Interviewer: What surface of the target does this minibinder cover?

Designer: The target is Gem-associated protein 7, from butterflies. The binder covers one face of a helix and the hydrophobic surface beside it, and pairs with the edge of a strand. Nothing here has been assayed: structures and binding effects alike are a model's predictions.

Interviewer: The target sequence is: MKSESNDDQLSSKQDARAKLRESFLKAVNSLHGESCSIFTYEQSKLTGTFSSWKPDGSEVLIHDMKTPANIVMTSALLRTPDILAIQFDNPVVLKI

The starting binder is: MKPEDALEIIKGAKPIRLFLGEDNIVEFDNFKDLRKYVKKFVKENPEFSDGIYLIPQSKKGKQTPLLVLPDFILN

Backbone model:
């Protein structure tokens, strides 16, 4: 730590973090069309087809979402803080 | 499945793989090591506080892919 400015270190770290985040979101969004179960903060189990996760991480789009009351919503936009976990039937990285 | 069930799947798994991207997969033999890594990782990469992707593997080889909040495993 020899400089009062960390612009070069910070820029390099921010670039690496941005590339990692981009790669992560690309991999997660490749799950488009995959069946999933969604577990909410209220401990409800929802099911549906994963469509996308917004790049800012704020919302997840689910198609054909089925609630415990057996109501099917053709399209549902879920806020990320309401979601505890999403379980997918098939992992994105089965090639390992 | 309840949130507690997902936590038990992670806790009982060996290995647990953390998927961070195409070429960025980290493998853990136990829950304690996963928690240590994720705590440090999310501190350094706050944008992942909205979710991480885990693939715990059971003793029978079943993989259960989970997108979870880091706080789910850190608390």
């Amino acid at each position: 730590m020899k400089s009062e400015s960390n612009d070069d270190q910070l820029s390099s770290k921010q670039d690496a973090r941005a590339k990692l985040r981009e790669s992560f979101l690309k991999a997660v969004n490749s799950l488009h069309g995959e069946s999933c179960s969604i577990f909410t903060y209220e401990q409800s189990k929802l099911t549906g087809t994963f469509s996308s996760w917004k790049p800012d991480g704020s919302e997840v789009l689910i198609h054909d979402m089925k609630t415990p009351a057996n109501i099917v919503m053709t399209s549902a936009l879920l806020r990320t803080p309401d979601i505890l976990a999403i379980q997918f039937d098939n992992p994105v990285v089965l090639k390992i | 499945m309840k949130p507690e069930d997902a936590l038990e799947i992670i806790k009982g798994a060996k290995p647990i793989r953390l998927f961070l991207g195409e070429d960025n997969i980290v493998e853990f033999d136990n829950f304690k090591d996963l928690r240590k890594y994720v705590k440090k990782f999310v501190k350094e990469n706050p944008e992942f506080s909205d979710g991480i992707y885990l693939i715990p593997q059971s003793k029978k080889g079943k993989q259960t892919p989970l997108l979870v909040l880091p706080d789910f495993i850190l608390n």

In the first candidate, is swapping the binder's Asn24 to Tyr favourable or unfavourable?

Designer: Neither; it is predicted to be neutral. Either side chain, on the second strand, rests against target Leu20, and the ring finds no new partner. The start remains the working design.

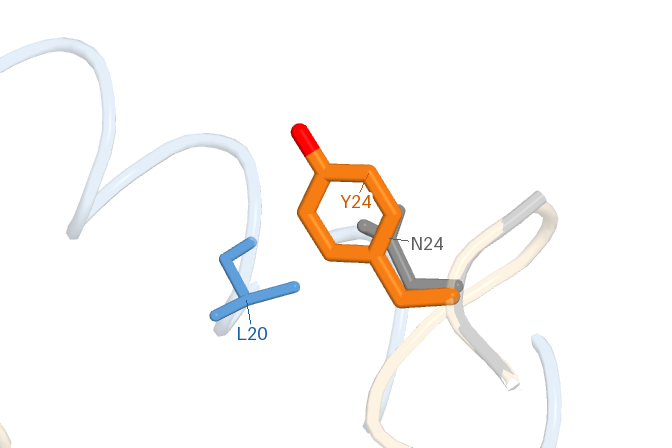
Asn24 to Tyr beside target Leu20, with the old side chain gray, the new one orange and the target blue. The close-ups each come from a single predicted structure, whose polar contacts are dashed; the description keeps to bonds found in a majority of the models.

Interviewer: True or false: the Leu67 to Lys candidate binds less tightly than the working design.

Designer: True, it is predicted to bind less tightly, so leucine stays. On the fourth strand, both residues touch target Trp53 and Ile86 and pair with the Ile86 backbone. The likely cost is burying a charge among hydrophobic groups.

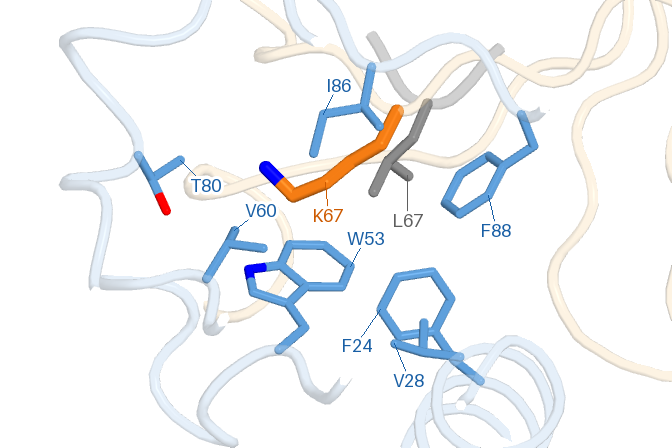
Leu67 to Lys among target Trp53, Ile86 and Phe88.

Interviewer: Would Gln63 to Glu cost the binder some binding?

Designer: No, predicted binding is retained. Either loop residue only grazes target Pro91, so the charge probably has little to act on. Glutamine stays.

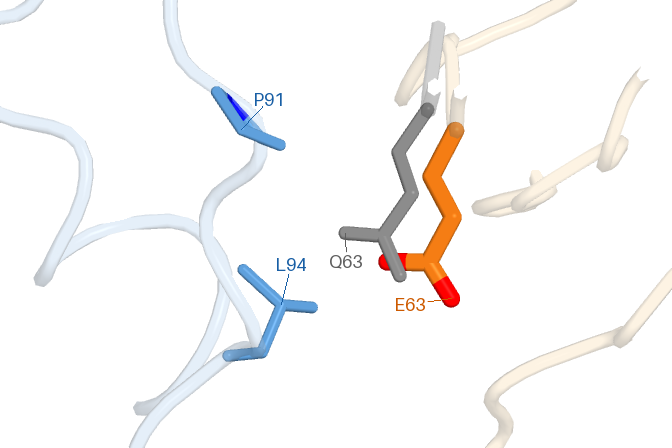
Gln63 to Glu near target Pro91 and Leu94.

Interviewer: Does Leu69 to Lys improve on the working design?

Designer: Yes, modelled binding improves, and the swap is kept. This fourth-strand residue gives up leaning on target Leu84 but keeps their backbone hydrogen bond. Lysine lies against target Tyr41 and Pro81 and hydrogen-bonds to the Thr80 backbone. The site seems to suit a long chain with a polar tip.

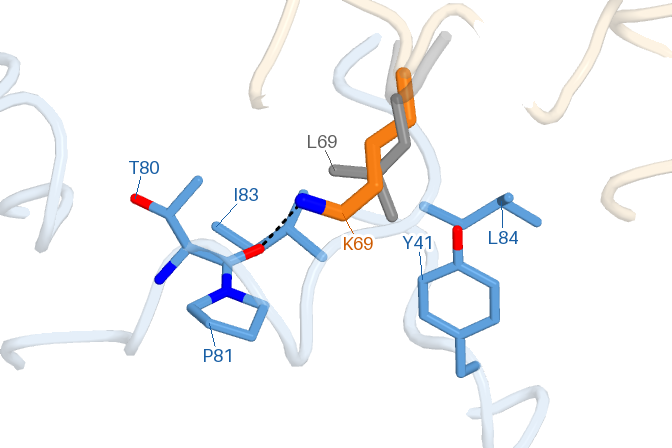
Leu69 to Lys with target Tyr41, Thr80, Pro81 and Leu84.

Interviewer: Is Pro65 to Tyr together with Leu67 to Tyr favourable or unfavourable?

Designer: Strongly unfavourable in the prediction, and neither is kept. Tyr65, in the loop before the fourth strand, retains proline's contacts with target Phe88, Asn90 and Pro91, while Tyr67 adds target Phe24. But binder Glu22, Asp50 and Val68 lose target Ser23, Trp53 and Ala85 respectively. The rings may crowd the interface, though neither can be blamed alone.

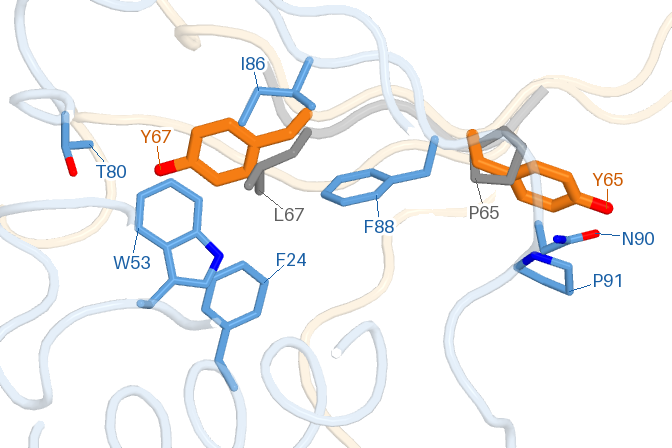
Pro65 to Tyr and Leu67 to Tyr with target Phe24, Trp53 and Phe88.

Interviewer: True or false: a candidate with Glu22 to Thr and Glu47 to Asp binds less tightly.

Designer: True, by prediction, so both glutamates stay. Loop residue 22 trades a backbone hydrogen bond to target Ser23 for contact with Ile96. On the third helix, Asp47 keeps the salt bridge to target Arg17 but loses Arg21, and binder Phe48 leaves target Arg21 and Phe24. Shorter reach may matter, but the swaps aren't separated.

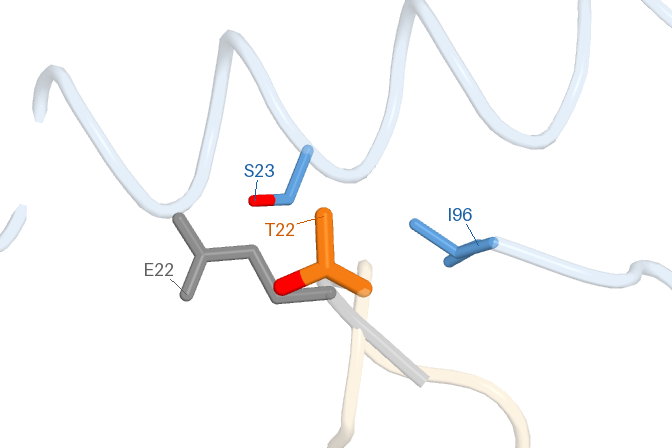
Glu22 to Thr with target Ser23 and Ile96.

Interviewer: Would Pro65 to Leu with Leu67 to Ile cost binding?

Designer: Yes, much predicted binding is lost, and the pair is dropped. The binder shifts position: Leu65 meets target Phe24, Val28 and Phe88, and its backbone pairs with Ile86 instead of Phe88. Ile67 keeps only target Trp53. That suggests the strand has slipped out of register.

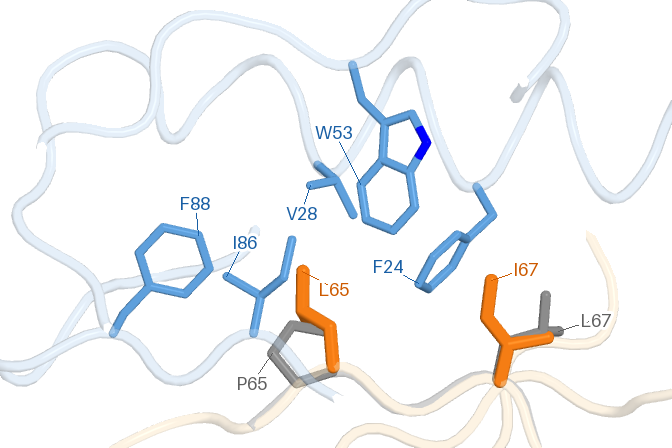
Pro65 to Leu and Leu67 to Ile near target Trp53, Ile86 and Phe88, with the old binder laid onto the new pose.

Interviewer: Does Pro65 to Leu alone improve on the working design?

Designer: No, computed binding declines sharply, so proline stays. Leucine touches target Leu31 and Phe88 but loses Asn90, Pro91 and the Phe88 backbone bond. Binder Lys69 also loses its bond to target Thr80. Proline's compact, rigid ring probably sets the path into the strand, and this swap could account for the previous result.

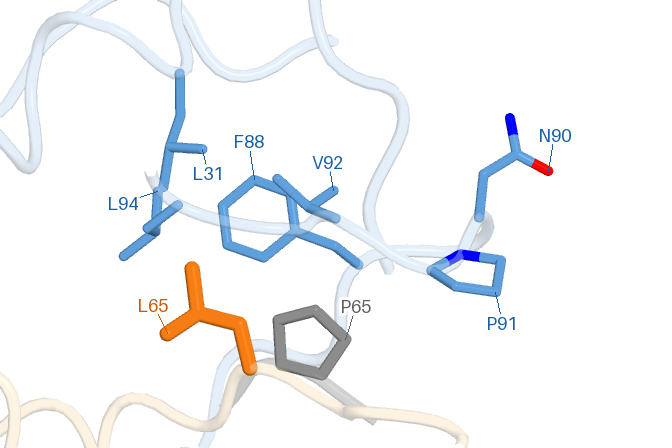
Pro65 to Leu with target Leu31, Phe88, Asn90 and Pro91.

Interviewer: Is Asp23 to Glu favourable or unfavourable?

Designer: Neither; it looks neutral in the model. The loop aspartate touches target Ile96, whereas glutamate finds no lasting partner, so that contact seems dispensable. Aspartate stays.

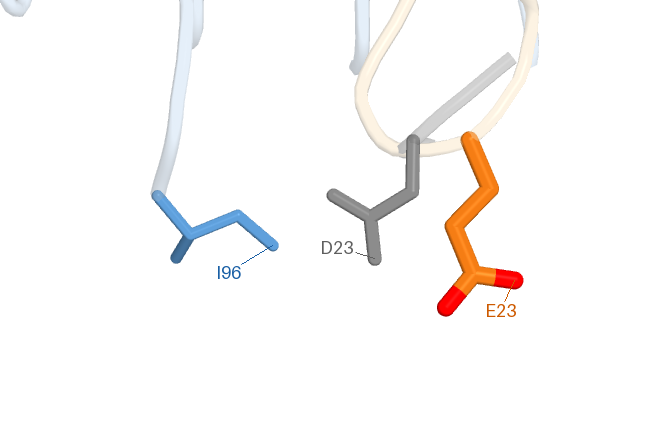
Asp23 to Glu near target Ile96.

Interviewer: True or false: the candidate with Pro3 to His and Ile52 to Met binds less tightly.

Designer: False; predicted binding is roughly equal, and neither is adopted. On the first helix, histidine meets target Leu84 as proline does. On the third strand, either residue 52 only brushes target Phe24. Binder Tyr53 loses target Phe24 and Lys69 loses target Tyr41, without evident net cost.

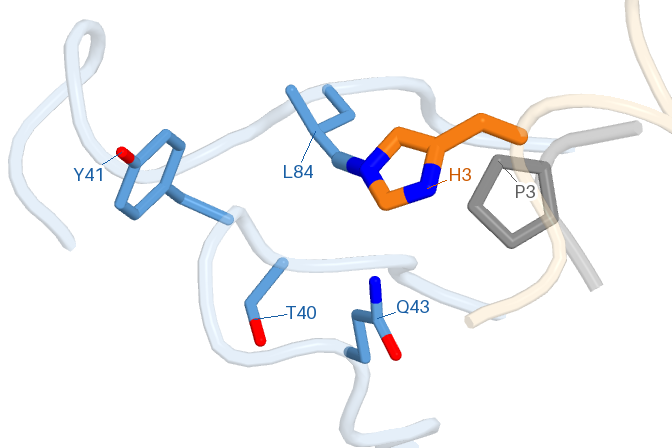
Pro3 to His with target Tyr41, Gln43 and Leu84.

Interviewer: Would Pro3 to Ser cost any binding?

Designer: No, binding is expected to hold. Serine leaves target Leu84 and just skims Phe39, and binder Lys69 again loses target Tyr41. Neither lost contact appears essential. The working design is unchanged.

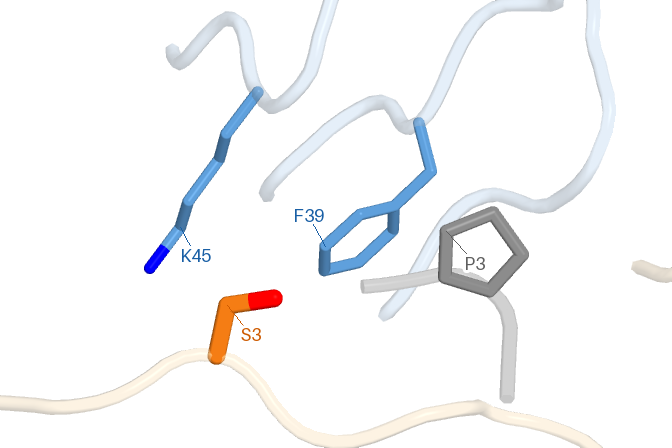
Pro3 to Ser near target Phe39 and Lys45, with the old binder laid onto the new pose.

Interviewer: Does Pro46 to Tyr with Pro65 to Gln improve binding?

Designer: No, predicted binding declines steeply, so both prolines stay. On the third helix, residue 46 goes from grazing target Arg17 to no stable contact. Gln65 keeps target Phe88 but exchanges Asn90 and Pro91 for Val92. Binder Glu22 and Glu47 lose their backbone hydrogen bonds to the target helix. Position 65 is the likelier culprit, given the leucine result, though it isn't isolated here.

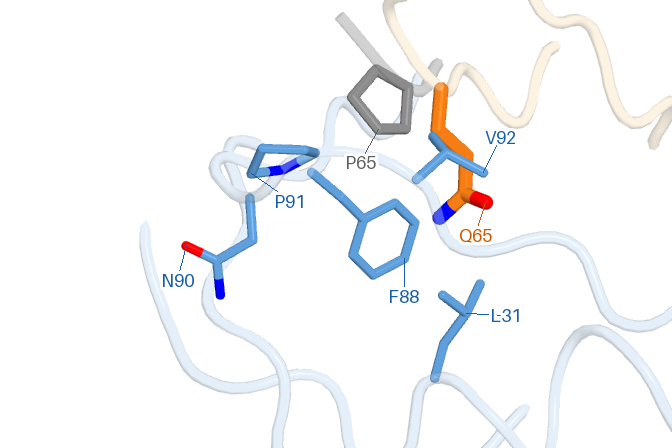
Pro65 to Gln with target Phe88, Asn90, Pro91 and Val92.

Interviewer: Is Asp50 to Tyr favourable or unfavourable?

Designer: Unfavourable, the model says, so aspartate stays. From the third helix, it forms a salt bridge with target Arg21 and touches Trp53 and Thr80. Tyrosine sits against target Gly57 and Thr80 but cannot pair charges, which plausibly explains the loss. Binder Glu47 also loses its backbone bond to target Arg21.

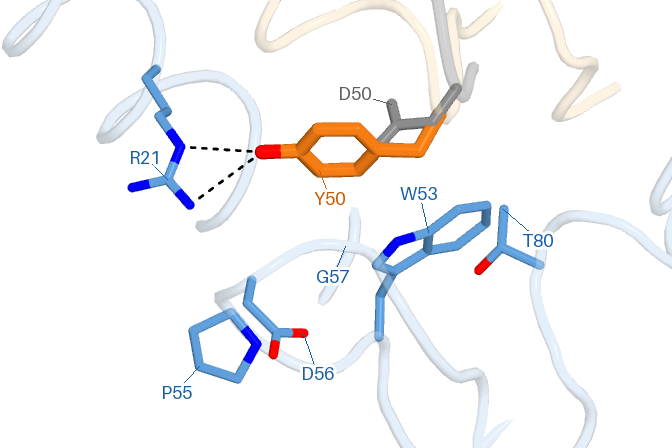
Asp50 to Tyr with target Arg21, Trp53, Gly57 and Thr80.

Interviewer: True or false: the Ala6 to Leu candidate binds less tightly.

Designer: False; it is predicted to bind far more tightly and becomes the working design. Alanine, on the first helix, has no consistent target contact, while leucine reaches target Phe39. Covering that aromatic surface apparently outweighs binder Met1 losing target Gln87.

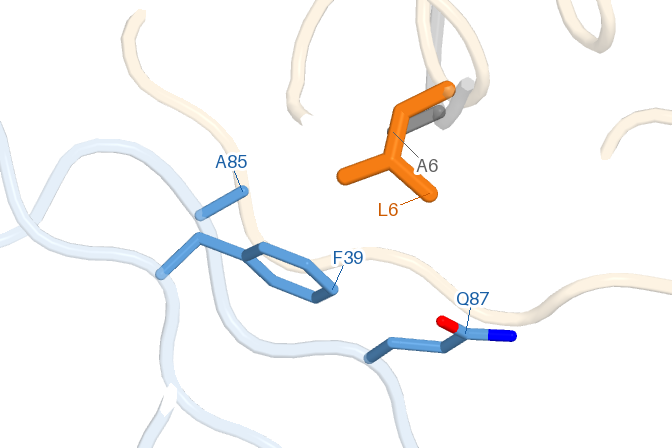
Ala6 to Leu with target Phe39, Ala85 and Gln87.

Interviewer: Would Gly21 to Thr with Leu67 to Ile cost binding?

Designer: No, it gains predicted binding, and both swaps are carried forward. On the first strand, Thr21 settles against target Ser23, which glycine only skims. Ile67 keeps target Trp53 and the Ile86 backbone bond, trading side-chain contact with Ile86 for Val28 and Phe88. Either swap may tighten the fit, so neither gets sole credit.

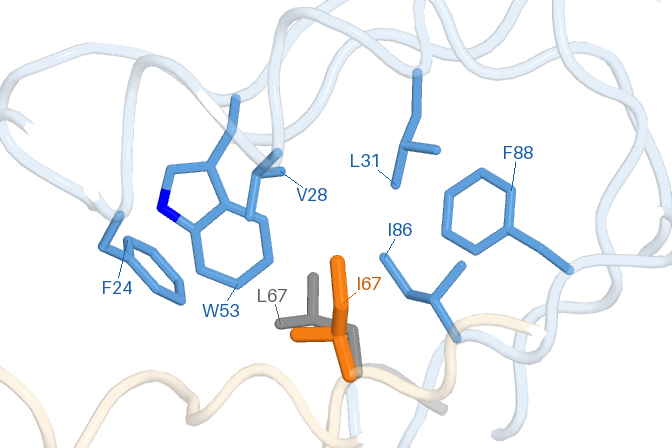
Leu67 to Ile among target Val28, Trp53, Ile86 and Phe88.

Interviewer: Does Asn45 to Ile with Ile67 to Tyr improve on the working design?

Designer: No, modelled binding declines greatly, and neither is kept. Loop residue 45 stays at the fringe of target Arg17 and Leu20. Tyr67 exchanges target Val28 and Phe88 for Phe24, Ile83 and Ile86, while binder Glu47 loses target Arg21 and Phe48 loses target Phe24. The ring may be too bulky here, although it never appears as a lone swap.

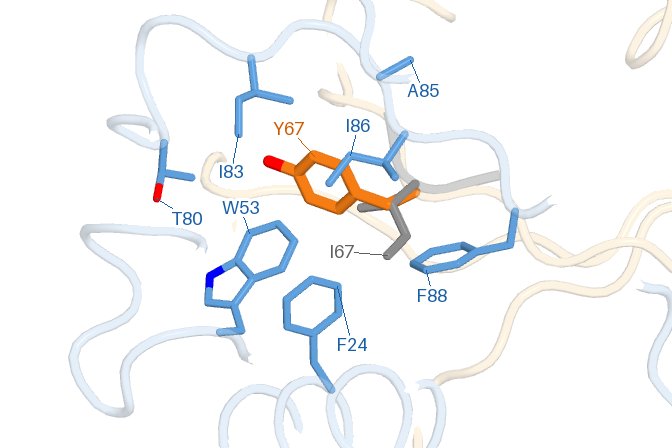
Ile67 to Tyr among target Phe24, Trp53, Ile83 and Ile86.

Interviewer: Which design is best overall?

Designer: The one combining Ala6 to Leu, Gly21 to Thr, Leu67 to Ile and Leu69 to Lys. It is predicted to bind far better than the start, with a confidently modelled interface.

Its sequence is: MKPEDLLEIIKGAKPIRLFLTEDNIVEFDNFKDLRKYVKKFVKENPEFSDGIYLIPQSKKGKQTPLIVKPDFILN

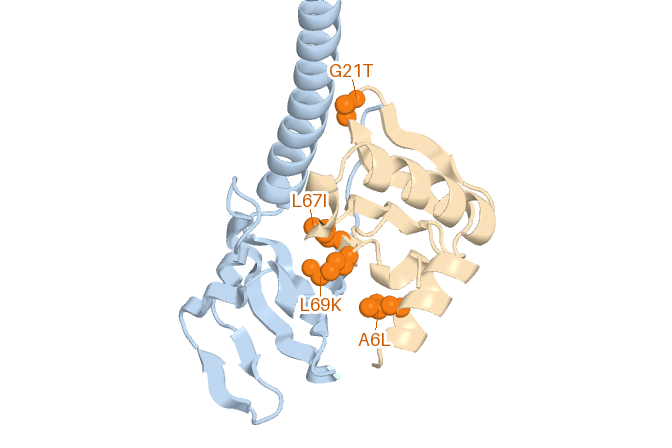
The final complex, with the target pale blue, the binder pale orange and side chains that differ from the start as orange spheres.

Interviewer: What does this target want from a binder?

Designer: The predictions favour backbone pairing from binder positions 65, 67 and 69 to target Phe88, Ile86 and Leu84. Along that stretch they prefer proline at 65, a branched hydrophobic side chain at 67 beside target Trp53, and lysine at 69, reaching the target backbone at Thr80. They also favour leucine at 6 against target Phe39, and acids at 47 and 50 facing target Arg17 and Arg21. Threonine at 21 and isoleucine at 67 are supported only as a pair.

The swaps at binder positions 3, 23, 24, 52 and 63 make little predicted difference. The predictions argue against replacing Pro65, burying a charge at 67 or giving up the Asp50 salt bridge, and, less certainly, against a large ring at 67 or a shorter acid at 47.